User: How does this nanobody sit on its target, an ArnR1-like winged helix-turn-helix domain-containing protein from Methanomicrobiales?

Target: MNDPGMEEQIFETAIRMQLCGKKTLEMTFSPRRIRVLLPPKRMLASESQVPVSKVTAFLAEMEQKNLIHAEQRGGMWSTEKGNRIIAGLLATKYRKEAAEVLGETVLRDLLKRL

Starting nanobody: QVQLQESGGGLVQAGGSLRLSCAASAALSEFDWVGWYRQAPGKERAAAAAASVDGYTIAADSVKGRFTISRDNAKNTVYLQMNSLKPEDTAVYYCAAILFEEPVQYYWGQGTQVTVSS

A model of the two together, with the target as the first chain:
Amino acid sequence: MNDPGMEEQIFETAIRMQLCGKKTLEMTFSPRRIRVLLPPKRMLASESQVPVSKVTAFLAEMEQKNLIHAEQRGGMWSTEKGNRIIAGLLATKYRKEAAEVLGETVLRDLLKRL
Amino acid sequence: QVQLQESGGGLVQAGGSLRLSCAASAALSEFDWVGWYRQAPGKERAAAAAASVDGYTIAADSVKGRFTISRDNAKNTVYLQMNSLKPEDTAVYYCAAILFEEPVQYYWGQGTQVTVSS
């Protein structure tokens, strides 16, 4: 049994770093979906104060569960399933920060599309 | 229309525990997220804890390790177990349900007061 809270912690760290730190949220759009870019694993490990090897293992499990997709040369991106967790973070814990960074209208549209 | 009814609030001494309940008029599985927001005097309403239909949970940093959200889908009820209560947990607690539709739907309960005395 994997640690049941680790997926939320990785997504939460990524969202906090972007919304509270960089004041941005990096995404790509396609006709049928949105993908959210995760920070590099070295940055996730530093922010979480967790060894890079443990973050690497968590990310591999998240990819096996179809929560993220790692591109060989293009970073780590959320999937449709991972977007459900991200949307929850943006709608609950980080709603204020998300509205400040994105604006209320953009946030509202993003939540319905994620 | 969805109705949410909170219960279980009250007065408790610091270090104590309370369990809040929220009965929903619709199946909990119909919502993307259900949970609890709180509003302390002079503060904005903020999420305390929430759970997704898939079992993922989110909690405010100030309550992690002390509050546990759970669901009983058979009873259409979401619970917040609050342990090791502190005076700063004093707030009106609102049950919330979130449905990612066009537009995004937030459903709110009426709120239940939790008061933690020192």
């Amino acid at each position: 049994m994997n640690d049941p809270g680790m997926e939320e912690q990785i997504f939460e760290t990524a969202i906090r770093m972007q919304l509270c730190g960089k004041k941005t949220l990096e995404m790509t759009f396609s006709p049928r979906r949105i993908r959210v870019l995760l920070p590099p694993k070295r940055m996730l490990a530093s922010e979480s104060q967790v060894p890079v090897s443990k973050v690497t293992a968590f990310l591999a499990e998240m990819e096996q569960k179809n929560l993220i997709h790692a591109e060989q040369r293009g970073g780590m991106w959320s999937t449709e399933k991972g977007n459900r967790i991200i949307a929850g973070l943006l709608a609950t814990k980080y709603r204020k920060e998300a509205a400040e960074v994105l604006g209320e209208t953009v946030l509202r549209d993003l939540l319905k599309r994620l | 229309q969805v109705q949410l009814q909170e219960s279980g609030g009250g007065l408790v001494q610091a270090g104590g525990s309370l369990r809040l309940s929220c009965a929903a008029s619709a199946a909990l599985s119909e919502f993307d997220w259900v949970g609890w927001y709180r509003q302390a005097p002079g503060k904005e309403r903020a999420a305390a804890a929430a759970a997704s239909v898939d079992g993922y949970t989110i909690a405010a940093d100030s309550v992690k390790g002390r509050f546990t959200i759970s669901r009983d889908n058979a009873k259409n009820t979401v619970y917040l177990q609050m342990n090791s209560l502190k005076p700063e947990d004093t707030a009106v607690y609102y049950c919330a349900a979130i449905l990612f539709e066009e537009p995004v739907q937030y459903y709110w309960g009426q709120g239940t007061q939790v008061t933690v005395s020192s």

Reply: All structures and binding effects here are predictions, not measurements. With each chain numbered sequentially, CDR1 and CDR2 lie along the target's helical stretch from R84 to L89, and CDR2 also reaches its E8. CDR3 spans the target's A87, A91, R95, L111 and K112, while the framework meets its E12, A91, T92 and K93. Each variant is compared with the template, the best design so far.

User: In CDR2, I58 rests against the target's G88, L89 and K93. What does I58T do?

Reply: The modelled interaction gets weaker, and no reliable pose emerges. Threonine is smaller and more polar, so it probably covers this patch less well.

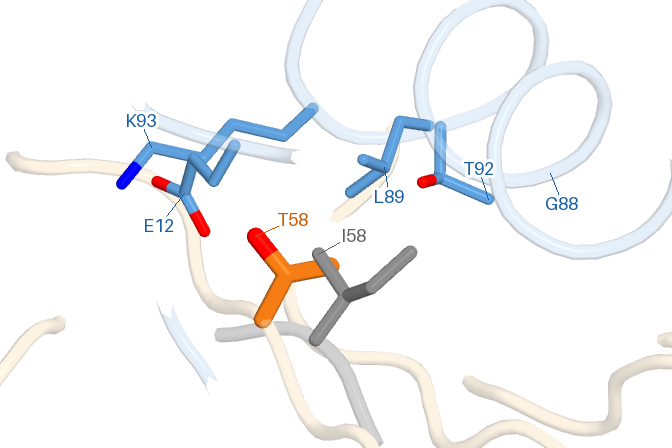
I58T near the target's G88, L89 and K93, with the old side chain gray, the new one orange and target residues blue. In every panel, a dashed line is a polar contact in that particular model; the description keeps to bonds found in a majority of the models.

User: What about E102L in CDR3? The glutamate lies against the target's K112 and forms a salt bridge with it.

Reply: That variant is predicted to bind worse, and its placement is uncertain. Leucine has no charge to pair with lysine, which is the likely cost.

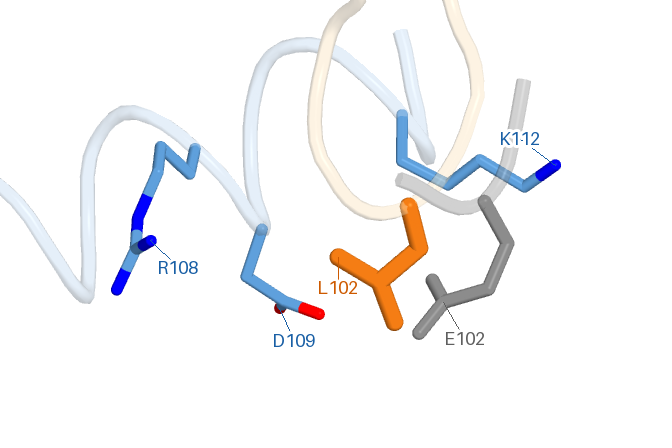
E102L with the target's R108, D109 and K112.

User: Nearby, V104 touches the target's L111 and K112. How does V104I fare?

Reply: It scores below the template, without a trustworthy pose. Both residues are hydrophobic and branched, so perhaps there is little room for the extra carbon.

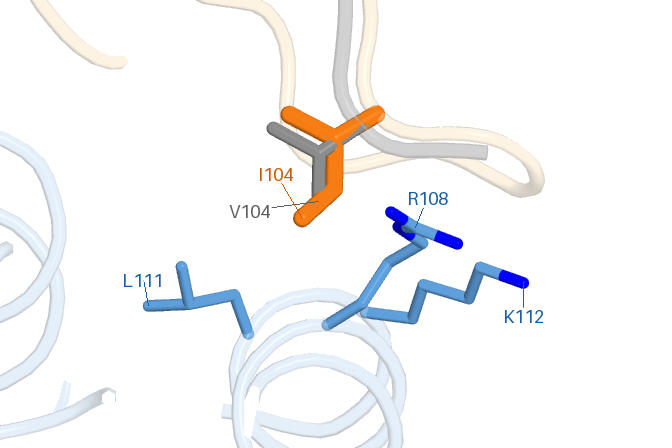
V104I with the target's R108, L111 and K112.

User: Y106 in CDR3 hydrogen-bonds to the target's R95 and the backbone of its A91. What happens with Y106W?

Reply: The swap is predicted to be strongly deleterious, and the binding arrangement is unresolved. Tryptophan is bulkier and lacks the hydroxyl, so it probably cannot reproduce tyrosine's bonding geometry.

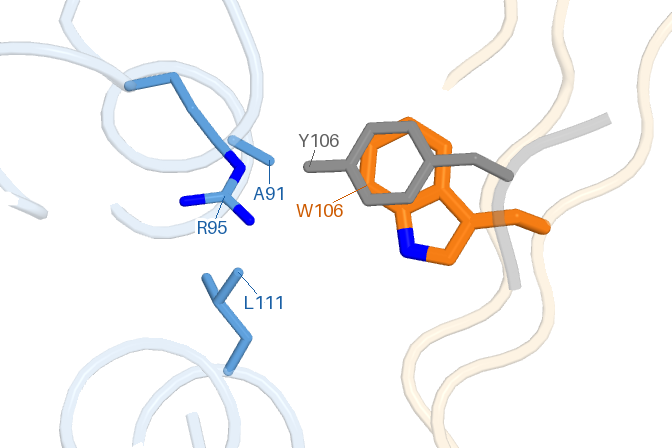
Y106W with the target's A91, R95 and L111.

User: And Y106F, at that same hydrogen-bonding position?

Reply: It scores far below the template, again with no dependable pose. Phenylalanine differs only in lacking the hydroxyl, which suggests that this group matters and the ring alone is insufficient.

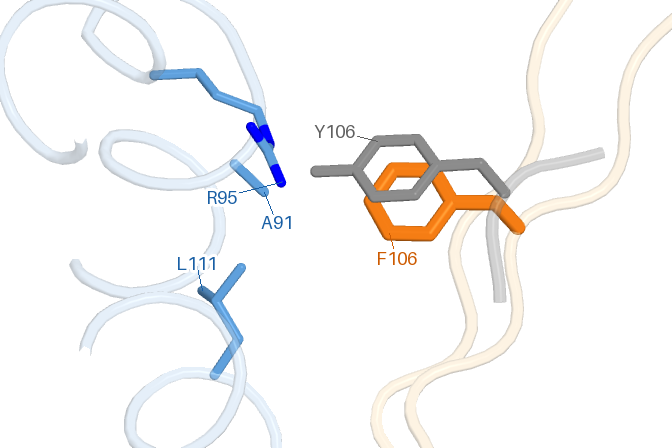
Y106F with the target's A91, R95 and L111.

User: CDR3's F100 sits on the target's A87 and A91. What comes of F100W?

Reply: The modelled interaction gets much weaker, and the nanobody cannot be placed with confidence. Alanines offer a shallow hydrophobic surface, and the larger double ring may not fit the space above it.

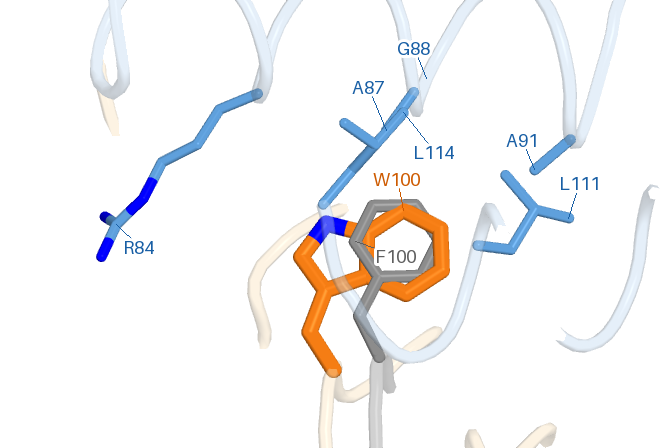
F100W with target residues including A87, G88 and A91.

User: In CDR1, W33 covers the target's G88 and hydrogen-bonds to the backbone of its R84. How about W33L?

Reply: It is predicted to bind worse, with a doubtful pose. Glycine leaves a flat spot on a helix that suits a broad ring, and leucine offers neither that ring nor a side-chain hydrogen-bond donor. Either loss could matter.

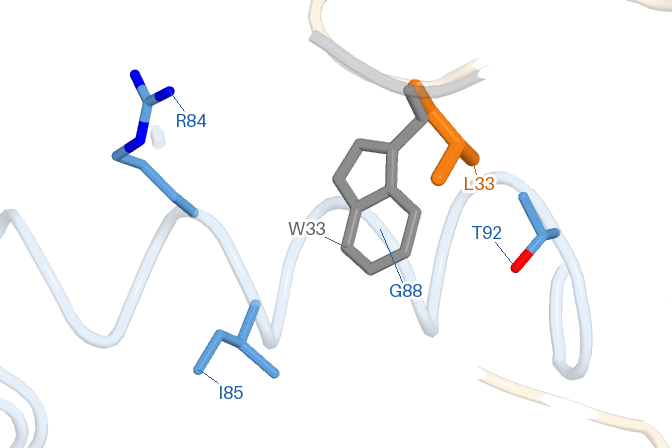
W33L laid onto the template's pose, with the target's R84, I85, G88 and T92.

User: Back at E102, with its salt bridge to the target's K112, what does E102D do?

Reply: It scores above the template and takes its place. Aspartate keeps both the packing and the salt bridge with K112, although the nanobody's D32 loses its bridge to the target's R84. A shorter acid may pay less to hold still, but the contacts alone do not explain the gain.

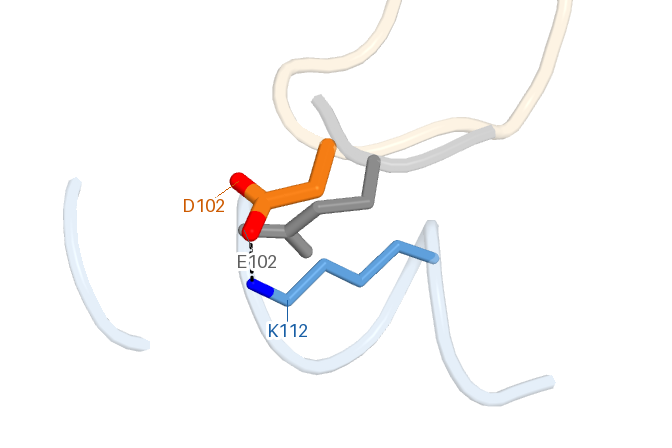
E102D with the target's K112.

User: In this template, CDR2's D54 forms a salt bridge with the target's R84. What about D54E?

Reply: The modelled interaction gets stronger, so this swap is carried forward too. E54 keeps the bridge and also packs against R84, probably thanks to its longer reach. The nanobody's D32 regains its own bridge to R84, its A59 meets the target's P4, and its G65 makes a backbone hydrogen bond with the target's D3.

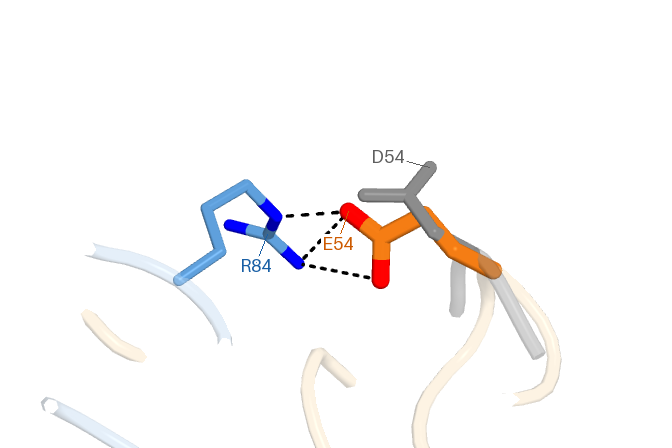
D54E with the target's R84.

User: How does F100M fare, where the ring lies on the target's A87 and A91?

Reply: It is predicted to be deleterious. Methionine still touches both alanines, but the nanobody's Y37 loses its hydrogen bond to the A91 backbone, and the contacts with the target's D3 and P4 disappear. Taken with the tryptophan variant, this suggests that phenylalanine's size and rigidity suit the site.

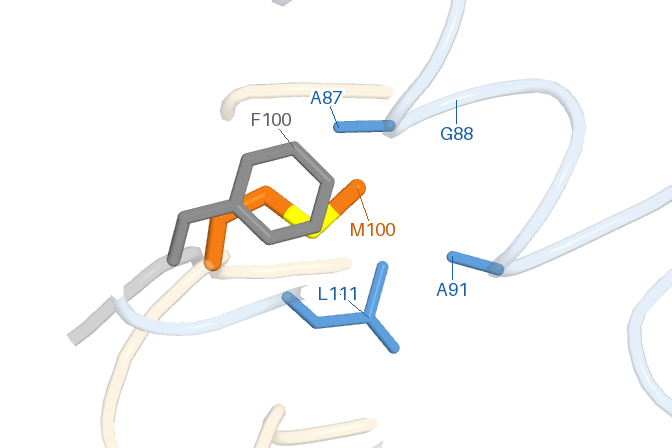
F100M with the target's A87, G88, A91 and L111.

User: D102 pairs with the target's K112. What happens with D102K?

Reply: The variant is predicted to bind far worse. The new lysine only grazes K112, and the nanobody again lets go of the target's D3 and P4. Repulsion between positive charges is the likely cause, consistent with both acids outscoring leucine here.

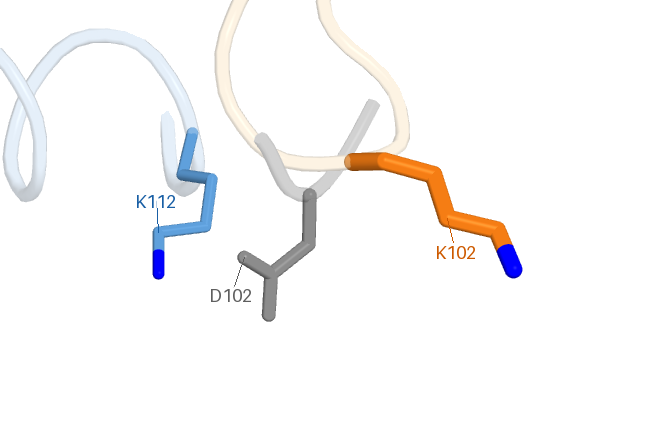
D102K with the target's K112.

User: What does I58F do to the position facing the target's G88, L89 and K93?

Reply: It scores far below the template and yields no convincing pose. The ring may be too bulky. Since threonine also falls short, the site seems to need both isoleucine's shape and its hydrophobicity.

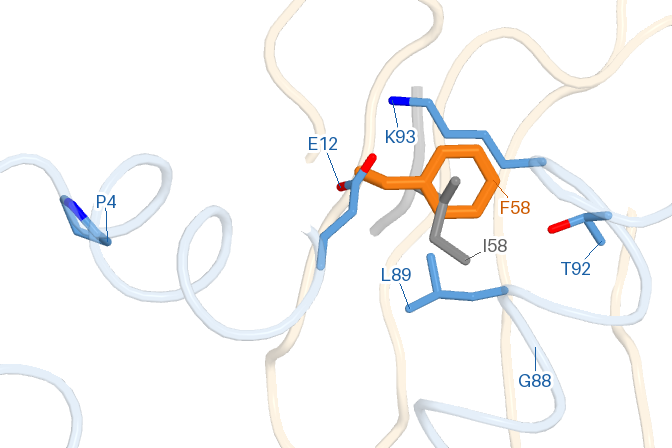
I58F with target residues including G88, L89, T92 and K93.

User: In the current template, Y106 hydrogen-bonds only to the target's A91 backbone. What does Y106W do here?

Reply: Once more the modelled interaction gets much weaker, leaving the pose uncertain. Tyrosine is favored even without the bond to the target's R95, which points to the backbone bond as a likely reason.

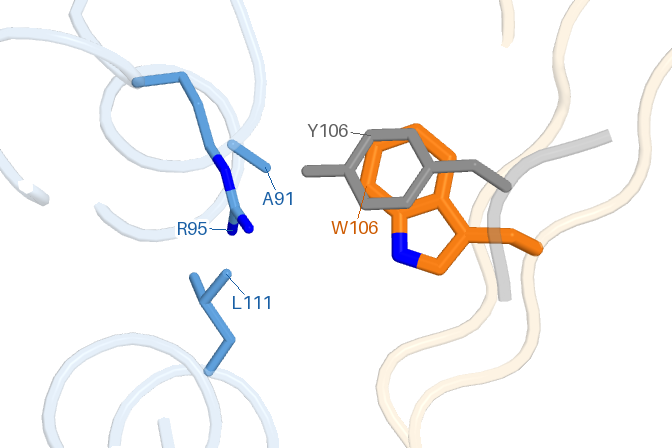
Y106W with the target's A91, R95 and L111.

User: G55 in CDR2 just brushes the target's E8. How about G55S?

Reply: It is predicted to bind worse. Serine makes hardly any contact with E8 either, while the nanobody's A59 and G65 lose hold of the target's P4 and D3. Glycine may permit a loop shape that serine strains, though the local contacts give no clear answer.

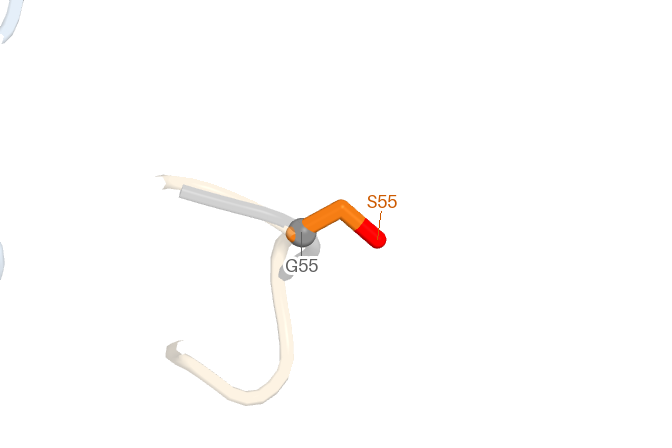
G55S, with no target residue close enough to be drawn.

User: Also in CDR2, T57 makes a backbone hydrogen bond with the target's E8. What comes of T57I?

Reply: The swap is predicted to be beneficial and joins the template. The backbone bond survives, and isoleucine now packs against the target's D3 and P4. It keeps threonine's branching while adding nonpolar surface, which plausibly suits the proline ring.

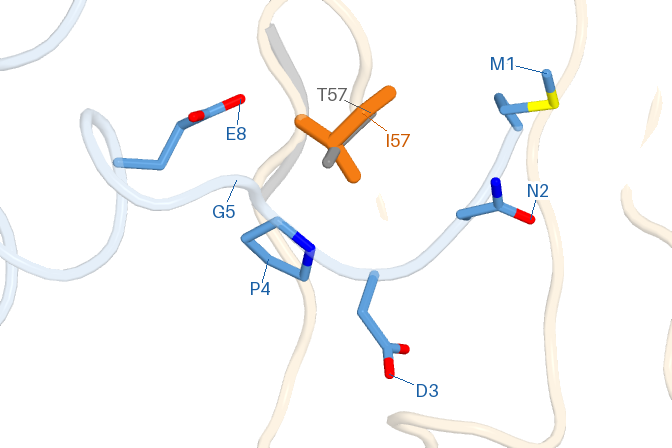
T57I with target residues including D3, P4 and E8.

User: CDR1's D32 has a salt bridge to the target's R84. What does D32A do?

Reply: It scores far below the template. Alanine scarcely reaches R84, and other contacts shift. The nanobody's F100 leaves the target's A87 and A91 for R84, and its D102 stops packing against K112. New contacts, from W33 to the R84 backbone and from V104 to the target's R108, do not compensate. The acid may help position the loops, although the E102D variant improves without this bridge, so the bridge alone may not explain the drop.

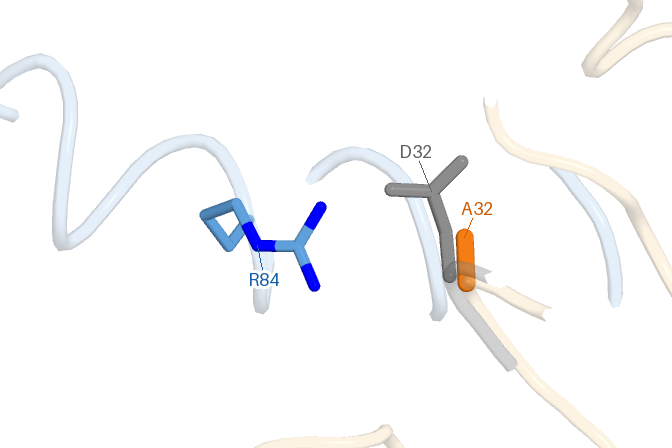
D32A with the target's R84.

User: Which design comes out best overall?

Reply: The one carrying E102D, D54E and T57I. It has a confidently modelled interface and is predicted to bind far better than the start.

Final nanobody: QVQLQESGGGLVQAGGSLRLSCAASAALSEFDWVGWYRQAPGKERAAAAAASVEGYIIAADSVKGRFTISRDNAKNTVYLQMNSLKPEDTAVYYCAAILFEDPVQYYWGQGTQVTVSS

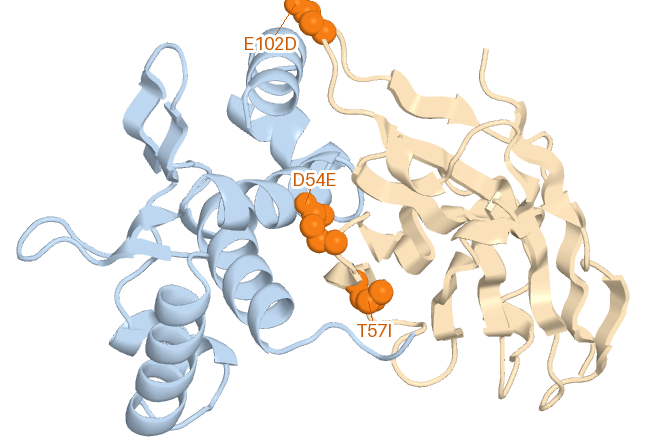
The whole final complex, with the target pale blue, the nanobody pale orange and side chains that differ from the start as orange spheres.

User: So what does this target want from a binder?

Reply: The predictions favor acids facing its basic residues, with D32 and the longer E54 at the target's R84 and the shorter D102 at its K112. They also favor closely fitted hydrophobic side chains: W33 over the target's G88, I57 against its P4, I58 on its G88 and L89, F100 on its A87 and A91, and V104 by its L111. Position 106 prefers tyrosine, probably to hydrogen-bond with the target's A91 backbone, and position 55 does better with glycine than serine.

They argue against removing the acid at 32 or 102, putting a positive charge opposite the target's K112, or dropping the hydroxyl at 106. Extra bulk at 58, 100, 104 or 106 is disfavored, and so are the smaller or more flexible replacements tried at 33, 58 and 100.